Editing a nanobody against a DsrE family protein

How does a binder grip a surface that water already suits? This site, on a DsrE family protein from Bacteroidota, mixes aspartates, glutamate and lysines with a few nonpolar side chains. Covering a charged group strips away its water, and the new contacts must repay that cost. All structures and binding effects described here are computed predictions, not measurements.

Target sequence: MKKLVLFIALLLGCMFQTQAQALAQPEYNDPDKPTTIGIIISTNDEETIWNVMRFANYSIEWGNKVSIFLLGKGVEIEGLSQTNKDIKEQVDKYLDLDGTIYGCQVCFQSRKQTNKICKLGCIQDMYDVVKKNKVVLTF

Starting nanobody (VHH): QVQLQESGGGLVQPGGSLRLSCAASGTIVREIVMGWYRQAPGKERELVASITAYDKKKYAESVEGRFTISRDNVKNTLYLQMNSLKPEDTAMYYCRDKPRDSWGQGTQVTVSS

Structure prediction before any mutation:
Amino acid sequence: MKKLVLFIALLLGCMFQTQAQALAQPEYNDPDKPTTIGIIISTNDEETIWNVMRFANYSIEWGNKVSIFLLGKGVEIEGLSQTNKDIKEQVDKYLDLDGTIYGCQVCFQSRKQTNKICKLGCIQDMYDVVKKNKVVLTF
Amino acid sequence: QVQLQESGGGLVQPGGSLRLSCAASGTIVREIVMGWYRQAPGKERELVASITAYDKKKYAESVEGRFTISRDNVKNTLYLQMNSLKPEDTAMYYCRDKPRDSWGQGTQVTVSS
Repeated sequence: MKKLVLFIALLLGCMFQTQAQALAQPEYNDPDKPTTIGIIISTNDEETIWNVMRFANYSIEWGNKVSIFLLGKGVEIEGLSQTNKDIKEQVDKYLDLDGTIYGCQVCFQSRKQTNKICKLGCIQDMYDVVKKNKVVLTF
Repeated sequence: QVQLQESGGGLVQPGGSLRLSCAASGTIVREIVMGWYRQAPGKERELVASITAYDKKKYAESVEGRFTISRDNVKNTLYLQMNSLKPEDTAMYYCRDKPRDSWGQGTQVTVSS
């Protein structure tokens, strides 16, 4: 009697801890439900940028919220879009879909890079992209 | 197996109004980017209006201020309210599920006296 009651209590305790443990883990993205995606772009590689922007646009079309932060070499994307029509097409599409995009102000200034496509941001905006999104990708 | 069924087209005089409907099944219009497109004879299919899952609406310049895209989430239906219609709005109008690249059969809108 006492051993059976203790065993049942331990099983119930394990079930509750399993549920609490699952709730404490990073949330699994349900493929049938929209999520939030943060993307940090720190490369100026044209093939990578083109594909990342294609992924961002595809994600928005499926109802996900996407936020991009341009860091370091990533701030060069506007300049690349002036000479690469495939990148320009994807960037224009992203903006038309109301995608969020920030660029590191210090990185623009140090490169004397013009900016017509994003909000100038600081470390707080990068922090927000990371903290406020369920999935974060870096390139 | 997305099915999109447009309705509400017809013949209307310049300055008139029509409301197009797109009843959807196999997709949830609230959760994706949906759009209205049109194709006039001899022309390429063009975007008329789109709506995102976060209610961001985009319109072609030629219809801005005259057309309104909306949806009814209970009926799973996309709408296009078309006001102040002009002869140049004459076209076959199509509903699109953007990420699945699925189209309806179209509904004809004809604006003439």

Numbering runs sequentially along each chain, without an antibody scheme. Edits always change the binder, in its loops CDR1, CDR2 and CDR3. The starting design, which has no reliably predicted placement on the target, is the first running best.

Step 1. What happens with p.Ile32Met in CDR1, p.Tyr54His in CDR2 and p.Arg100Lys in CDR3 together? Result: The trio comes out behind the running best in the prediction. Neither design is placed reliably, so contacts cannot explain the difference.

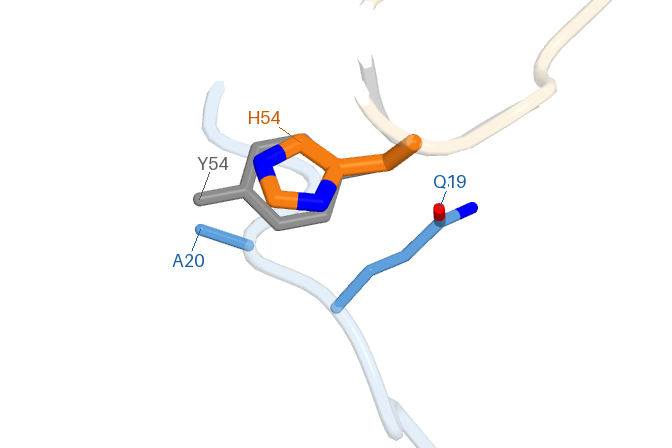
Edit p.Tyr54His near target Gln19 and Ala20, with the old binder overlaid on the new pose; close-ups show the old side chain gray, the new one orange and target residues blue. These views use one predicted model apiece and draw its polar contacts as dashes; the description keeps to bonds found in a majority of the models.

Step 2. How does p.Lys56Trp, an aromatic ring for a positive charge in CDR2, fare? Result: In the prediction it comes out behind. The binder's position remains uncertain, so this says little about what the ring might touch.

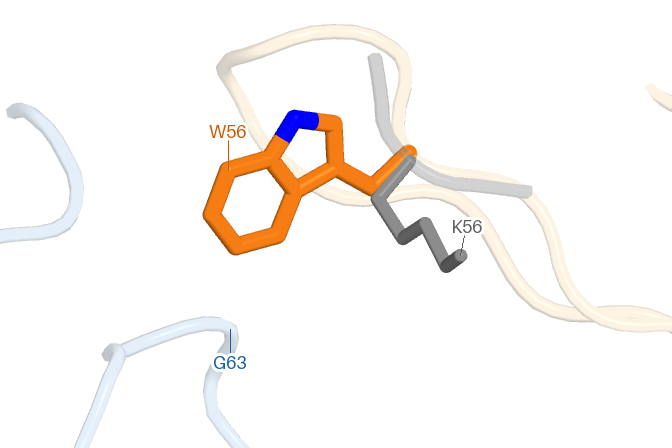
Edit p.Lys56Trp near target Gly63, with the old binder overlaid on the new pose.

Step 3. What does p.Pro99Leu do in CDR3? Result: The variant falls behind in the prediction. Leucine frees a backbone that proline restrains, but there is no dependable interface to interpret.

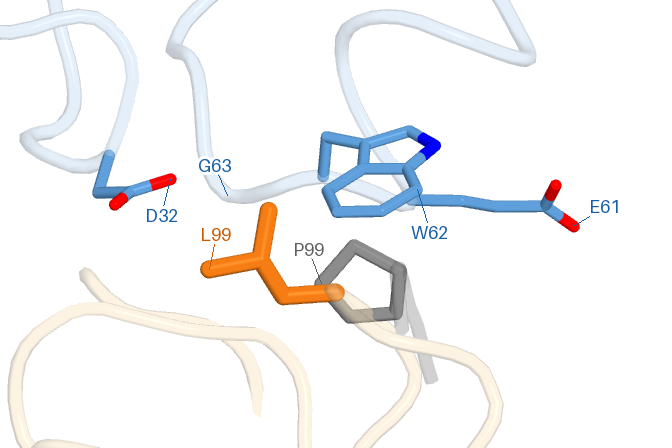
Edit p.Pro99Leu near target Asp32, Glu61, Trp62 and Gly63, with the old binder overlaid on the new pose.

Step 4. What follows from p.Ile32Arg, which adds a positive charge to CDR1? Result: The prediction puts it behind. The binder still finds no settled position despite the acidic surface, and the starting design remains the running best.

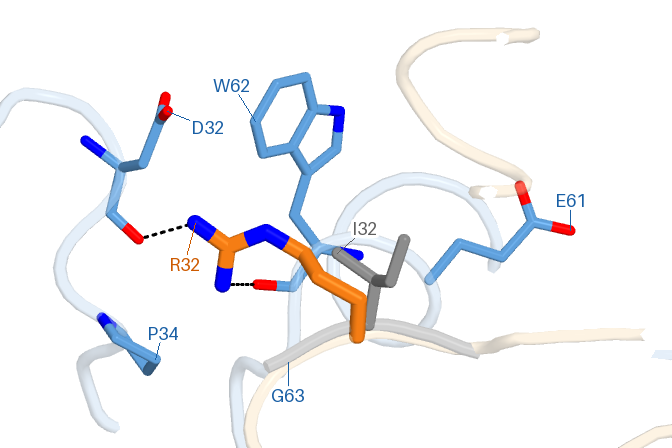
Edit p.Ile32Arg with target Asp32, Pro34, Glu61, Trp62 and Gly63.

Step 5. How does p.Val33Leu, one extra carbon in CDR1, compare? Result: It comes out ahead in the prediction and becomes the running best. A credible complex now appears, in which binder Leu33 makes a backbone-to-backbone hydrogen bond with target Glu61 and rests against the helical residues Glu61 and Leu97. Valine has the same backbone groups, so leucine's reach and shape probably make the difference.

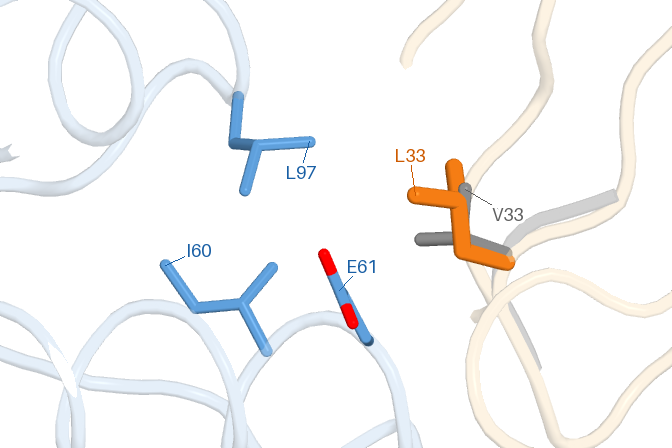
Edit p.Val33Leu with target Ile60, Glu61 and Leu97.

Step 6. What does p.Lys56Trp do in CDR2 with binder Leu33 present? Result: This time it comes out ahead in the prediction and is carried forward. Binder Lys56 lies against target Asp98 and forms a salt bridge with it. Tryptophan gives up that pairing, covers target Leu97 and Asp98, and hydrogen-bonds to the backbone of target Asp96. A broad ring with a donor group seems worth more here than an ion pair, although step 2 shows that the benefit depends on the rest of the binder.

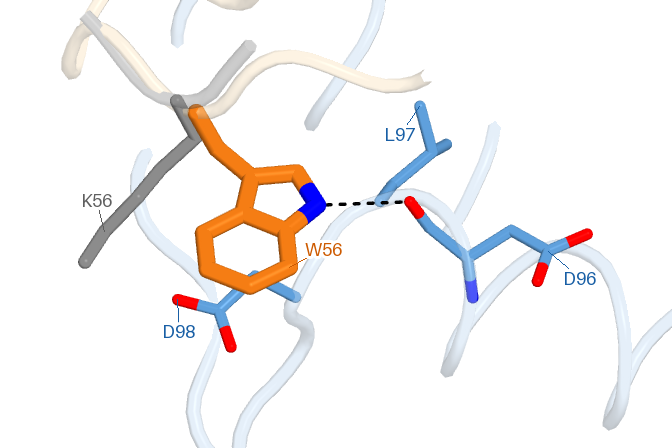
Edit p.Lys56Trp with target Asp96, Leu97 and Asp98.

Step 7. What about p.Tyr54Trp, a larger ring in CDR2? Result: It lands far behind in the prediction. Binder Tyr54 touches target Ile60 and Lys65 and hydrogen-bonds to the backbone of target Leu97. Tryptophan keeps the Lys65 contact, loses Ile60 and bonds to the target's Gly63 backbone instead. Binder Lys58 also leaves target Asp96, suggesting that in this background the ring unsettles CDR2.

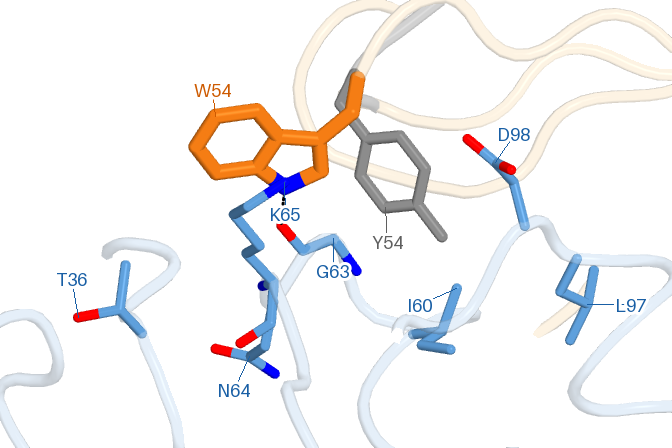
Edit p.Tyr54Trp with target Ile60, Gly63, Lys65, Leu97 and their neighbours.

Step 8. How does the binder respond to p.Glu31Val in CDR1? Result: The prediction places it far behind. Binder Glu31 forms a salt bridge with target Lys33 and leans on target Pro34; with valine, the whole placement becomes uncertain. A short, branched side chain may be unable to reach this target loop.

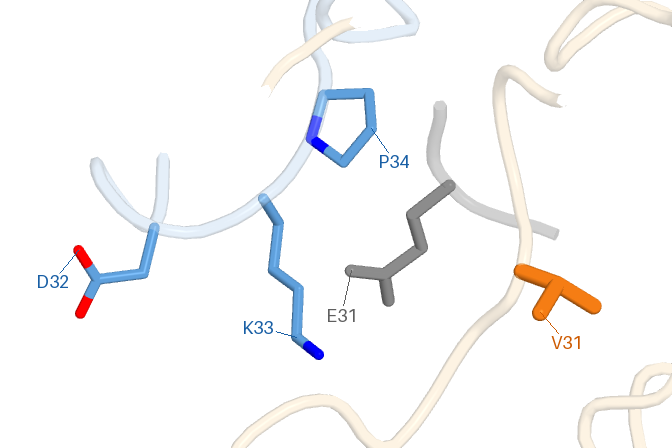
Edit p.Glu31Val near target Asp32, Lys33 and Pro34, with the variant overlaid on the earlier pose.

Step 9. What changes with p.Ser50Trp in CDR2? Result: The design comes out ahead in the prediction and takes over as the running best. Binder Ser50 has no consistent partner, whereas tryptophan reaches target Lys93 and Leu97. The gain plausibly comes from filling unused space with nonpolar bulk.

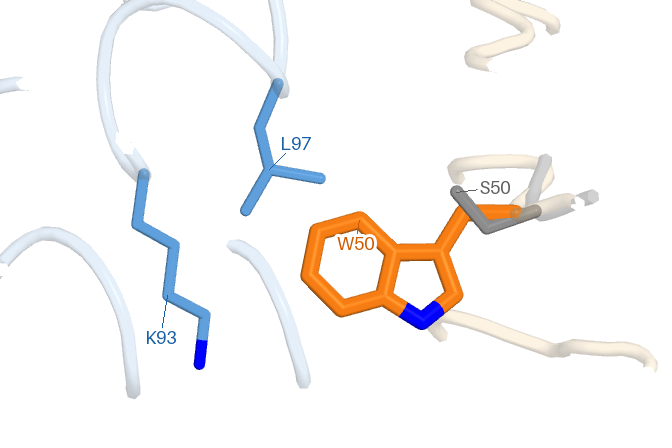
Edit p.Ser50Trp with target Lys93 and Leu97.

Step 10. How does p.Trp50Leu compare at the same position? Result: The two come out about level in the prediction, and binder Trp50 stays. Leucine loses target Lys93 and only grazes target Leu97, while binder Arg30 moves near the like-charged target Lys33. These contacts do not explain the tie, but the ring itself appears dispensable.

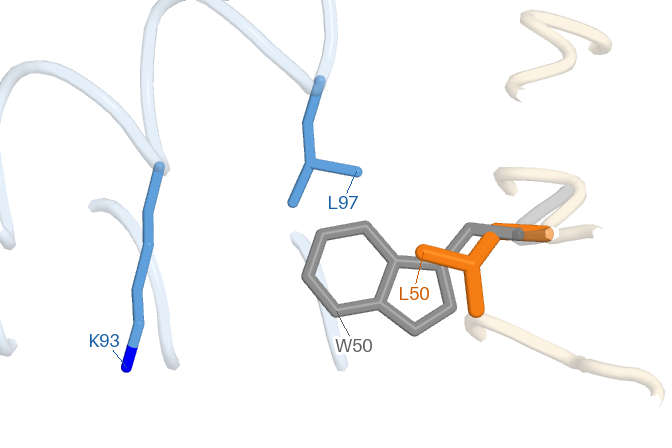
Edit p.Trp50Leu with target Lys93 and Leu97.

Step 11. What is the effect of p.Leu33Gly in CDR1? Result: It comes out far behind in the prediction. Binder Leu33's contacts with target Glu61 and Leu97 give way to an uncertain placement. Glycine can still form backbone hydrogen bonds, so the side chain probably holds the backbone where it can meet target Glu61.

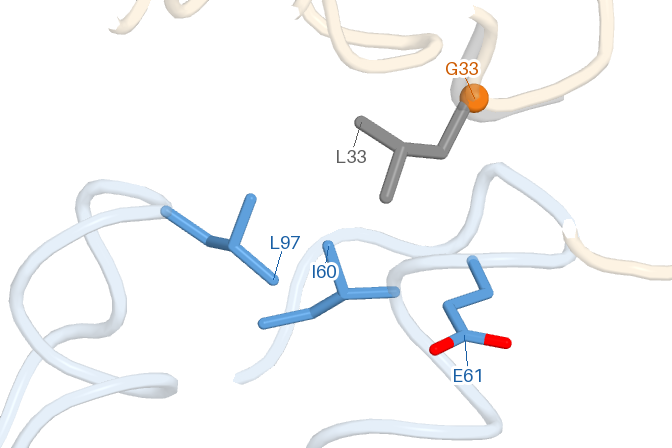
Edit p.Leu33Gly near target Ile60, Glu61 and Leu97, with the variant overlaid on the earlier pose.

Step 12. What do p.Tyr54Trp and p.Trp56Lys in CDR2 do alongside p.Lys98Thr in CDR3? Result: Together they fall behind in the prediction. Binder Trp54 keeps target Ile60 and Lys65, with a hydrogen bond to target Asp98 replacing the one to Leu97. Binder Lys56 touches only target Asp98, losing Leu97 and the Asp96 backbone bond. Binder Thr98 still touches target Glu61, without lysine's salt bridge or its proximity to the like-charged target Lys93. Reversing step 6 may contribute, but no edit is isolated.

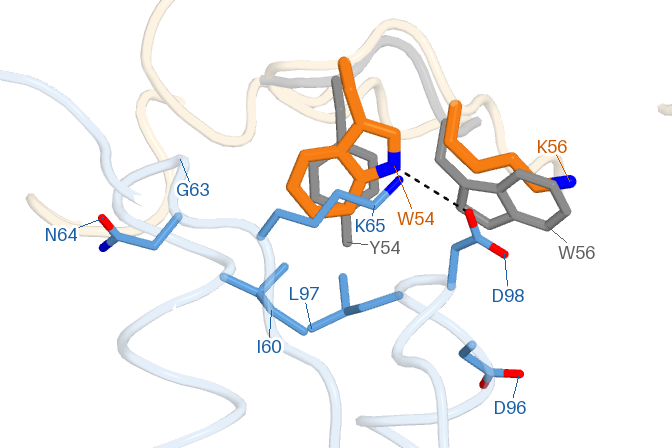
Edits p.Tyr54Trp and p.Trp56Lys with target Ile60, Lys65, Asp96, Leu97, Asp98 and their neighbours.

Step 13. How does p.Pro99Ser fare in CDR3? Result: The variant ends up far behind in the prediction. Binder Pro99 sits against target Glu61 and Trp62, and with serine the complex has no reliable arrangement. Proline probably supplies both a nonpolar face and loop stiffness, which would also fit step 3.

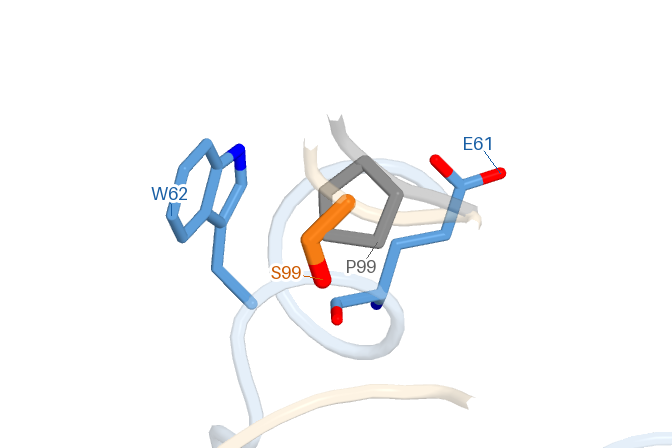
Edit p.Pro99Ser near target Glu61 and Trp62, with the variant overlaid on the earlier pose.

Step 14. What comes of p.Ile32Arg in CDR1, p.Tyr54Gln in CDR2 and p.Lys98Phe in CDR3? Result: The prediction has them roughly even with the running best, which is retained. Binder Arg32 keeps isoleucine's contact with target Trp62 and adds hydrogen bonds to the backbones of target Asp32 and Trp62. Binder Gln54 trades all of tyrosine's contacts for a bond to the target's Gly63 backbone. Binder Phe98 touches target Glu61 without a salt bridge, and binder Trp50 shifts from target Lys93 to Asp96. Gains and losses may cancel.

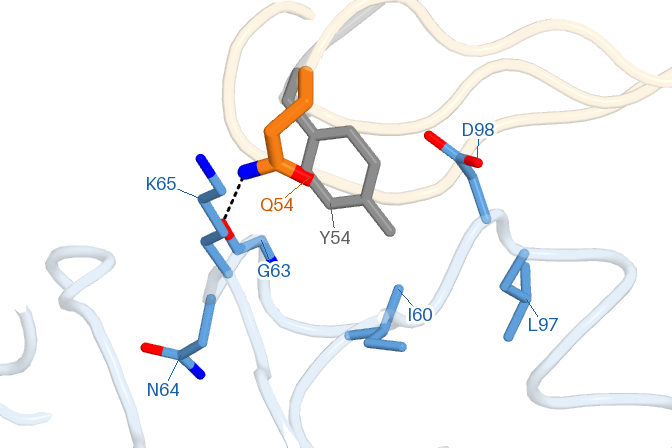
Edit p.Tyr54Gln with target Ile60, Gly63, Lys65, Leu97 and their neighbours.

Step 15. How do p.Glu31Tyr in CDR1, p.Tyr54Trp in CDR2 and p.Lys98Val in CDR3 perform together? Result: They come out ahead in the prediction, and all three enter the running best. Binder Glu31 by now touches only target Pro34, whereas tyrosine spans target Asp32, Lys33 and Pro34. Binder Trp54 covers target Ile60, Asn64, Lys65 and Asp98, hydrogen-bonding to Asp98 instead of Leu97. Binder Val98 keeps contact with target Glu61, shedding both the salt bridge and the possible repulsion from target Lys93. Wider coverage may explain the gain, but credit belongs to the combination, especially given step 7.

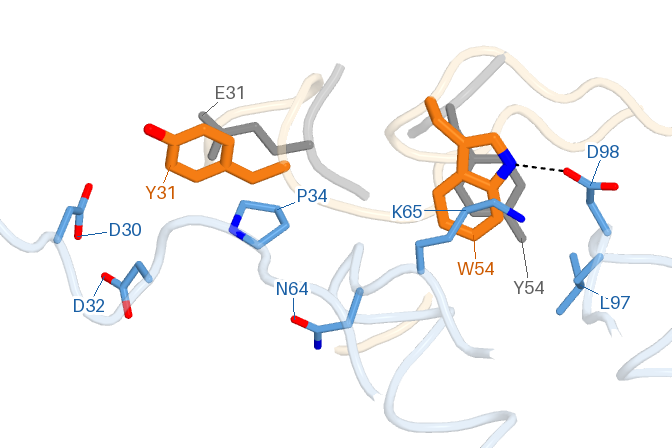
Edits p.Tyr54Trp and p.Glu31Tyr with target Asp32, Pro34, Asn64, Lys65, Asp98 and their neighbours.

Step 16. What does p.Leu33Ile, a swap of isomers in CDR1, do? Result: In the prediction it comes out far behind. Isoleucine keeps the backbone bond and contact with target Glu61 but touches target Ile60 instead of Leu97. Binder Trp54 also loses target Asn64, and binder Trp56 its bond to target Asp96. Branching next to the backbone, as valine also does, seems to fit poorly here.

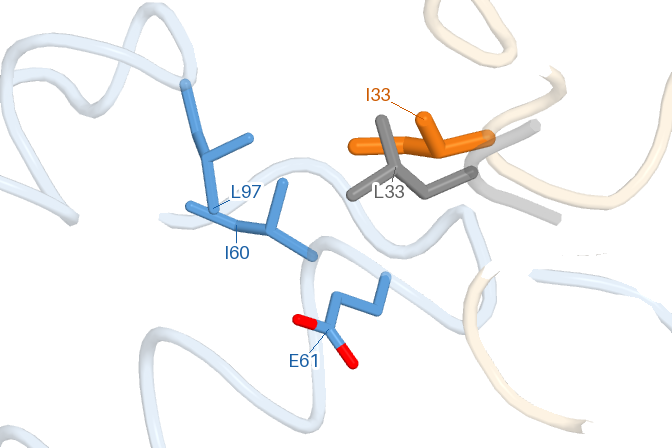
Edit p.Leu33Ile with target Ile60, Glu61 and Leu97.

The best design overall is that of step 15, carrying p.Glu31Tyr, p.Val33Leu, p.Ser50Trp, p.Tyr54Trp, p.Lys56Trp and p.Lys98Val. It comes out far ahead of the start in the prediction, with a confidently modelled interface.

Final sequence: QVQLQESGGGLVQPGGSLRLSCAASGTIVRYILMGWYRQAPGKERELVAWITAWDWKKYAESVEGRFTISRDNVKNTLYLQMNSLKPEDTAMYYCRDVPRDSWGQGTQVTVSS

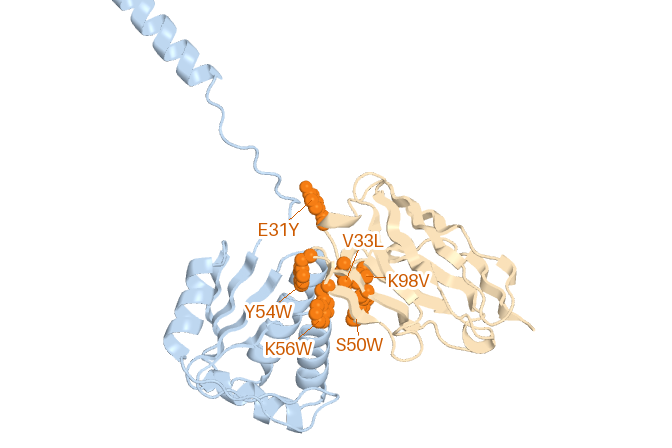
The final complex, with the target pale blue, the binder pale orange and side chains that differ from the start as orange spheres.

What does this target want from a binder? The predictions favor nonpolar cover over target Leu97 and the Ile60 to Trp62 helix segment, supported by hydrogen bonds to backbone. Binder position 33 calls for leucine, reaching target Leu97 while its backbone pairs with Glu61. Binder position 99 favors proline against target Glu61 and Trp62, with binder Ile32 and Arg100 also touching Trp62. In CDR2, the predictions favor Trp56 over target Leu97 and Asp98, and a large nonpolar residue at 50. Binder Tyr31, Trp54 and Val98 are supported only as a set.

The predictions argue against glycine, valine or isoleucine at binder position 33, serine at 99, valine at 31, and tryptophan at 54 as a lone edit. They also caution against keeping salt bridges for their own sake: binder Lys58 pairs with target Asp96 in the final model, but the bridges at binder positions 56 and 98 disappear in steps that come out ahead.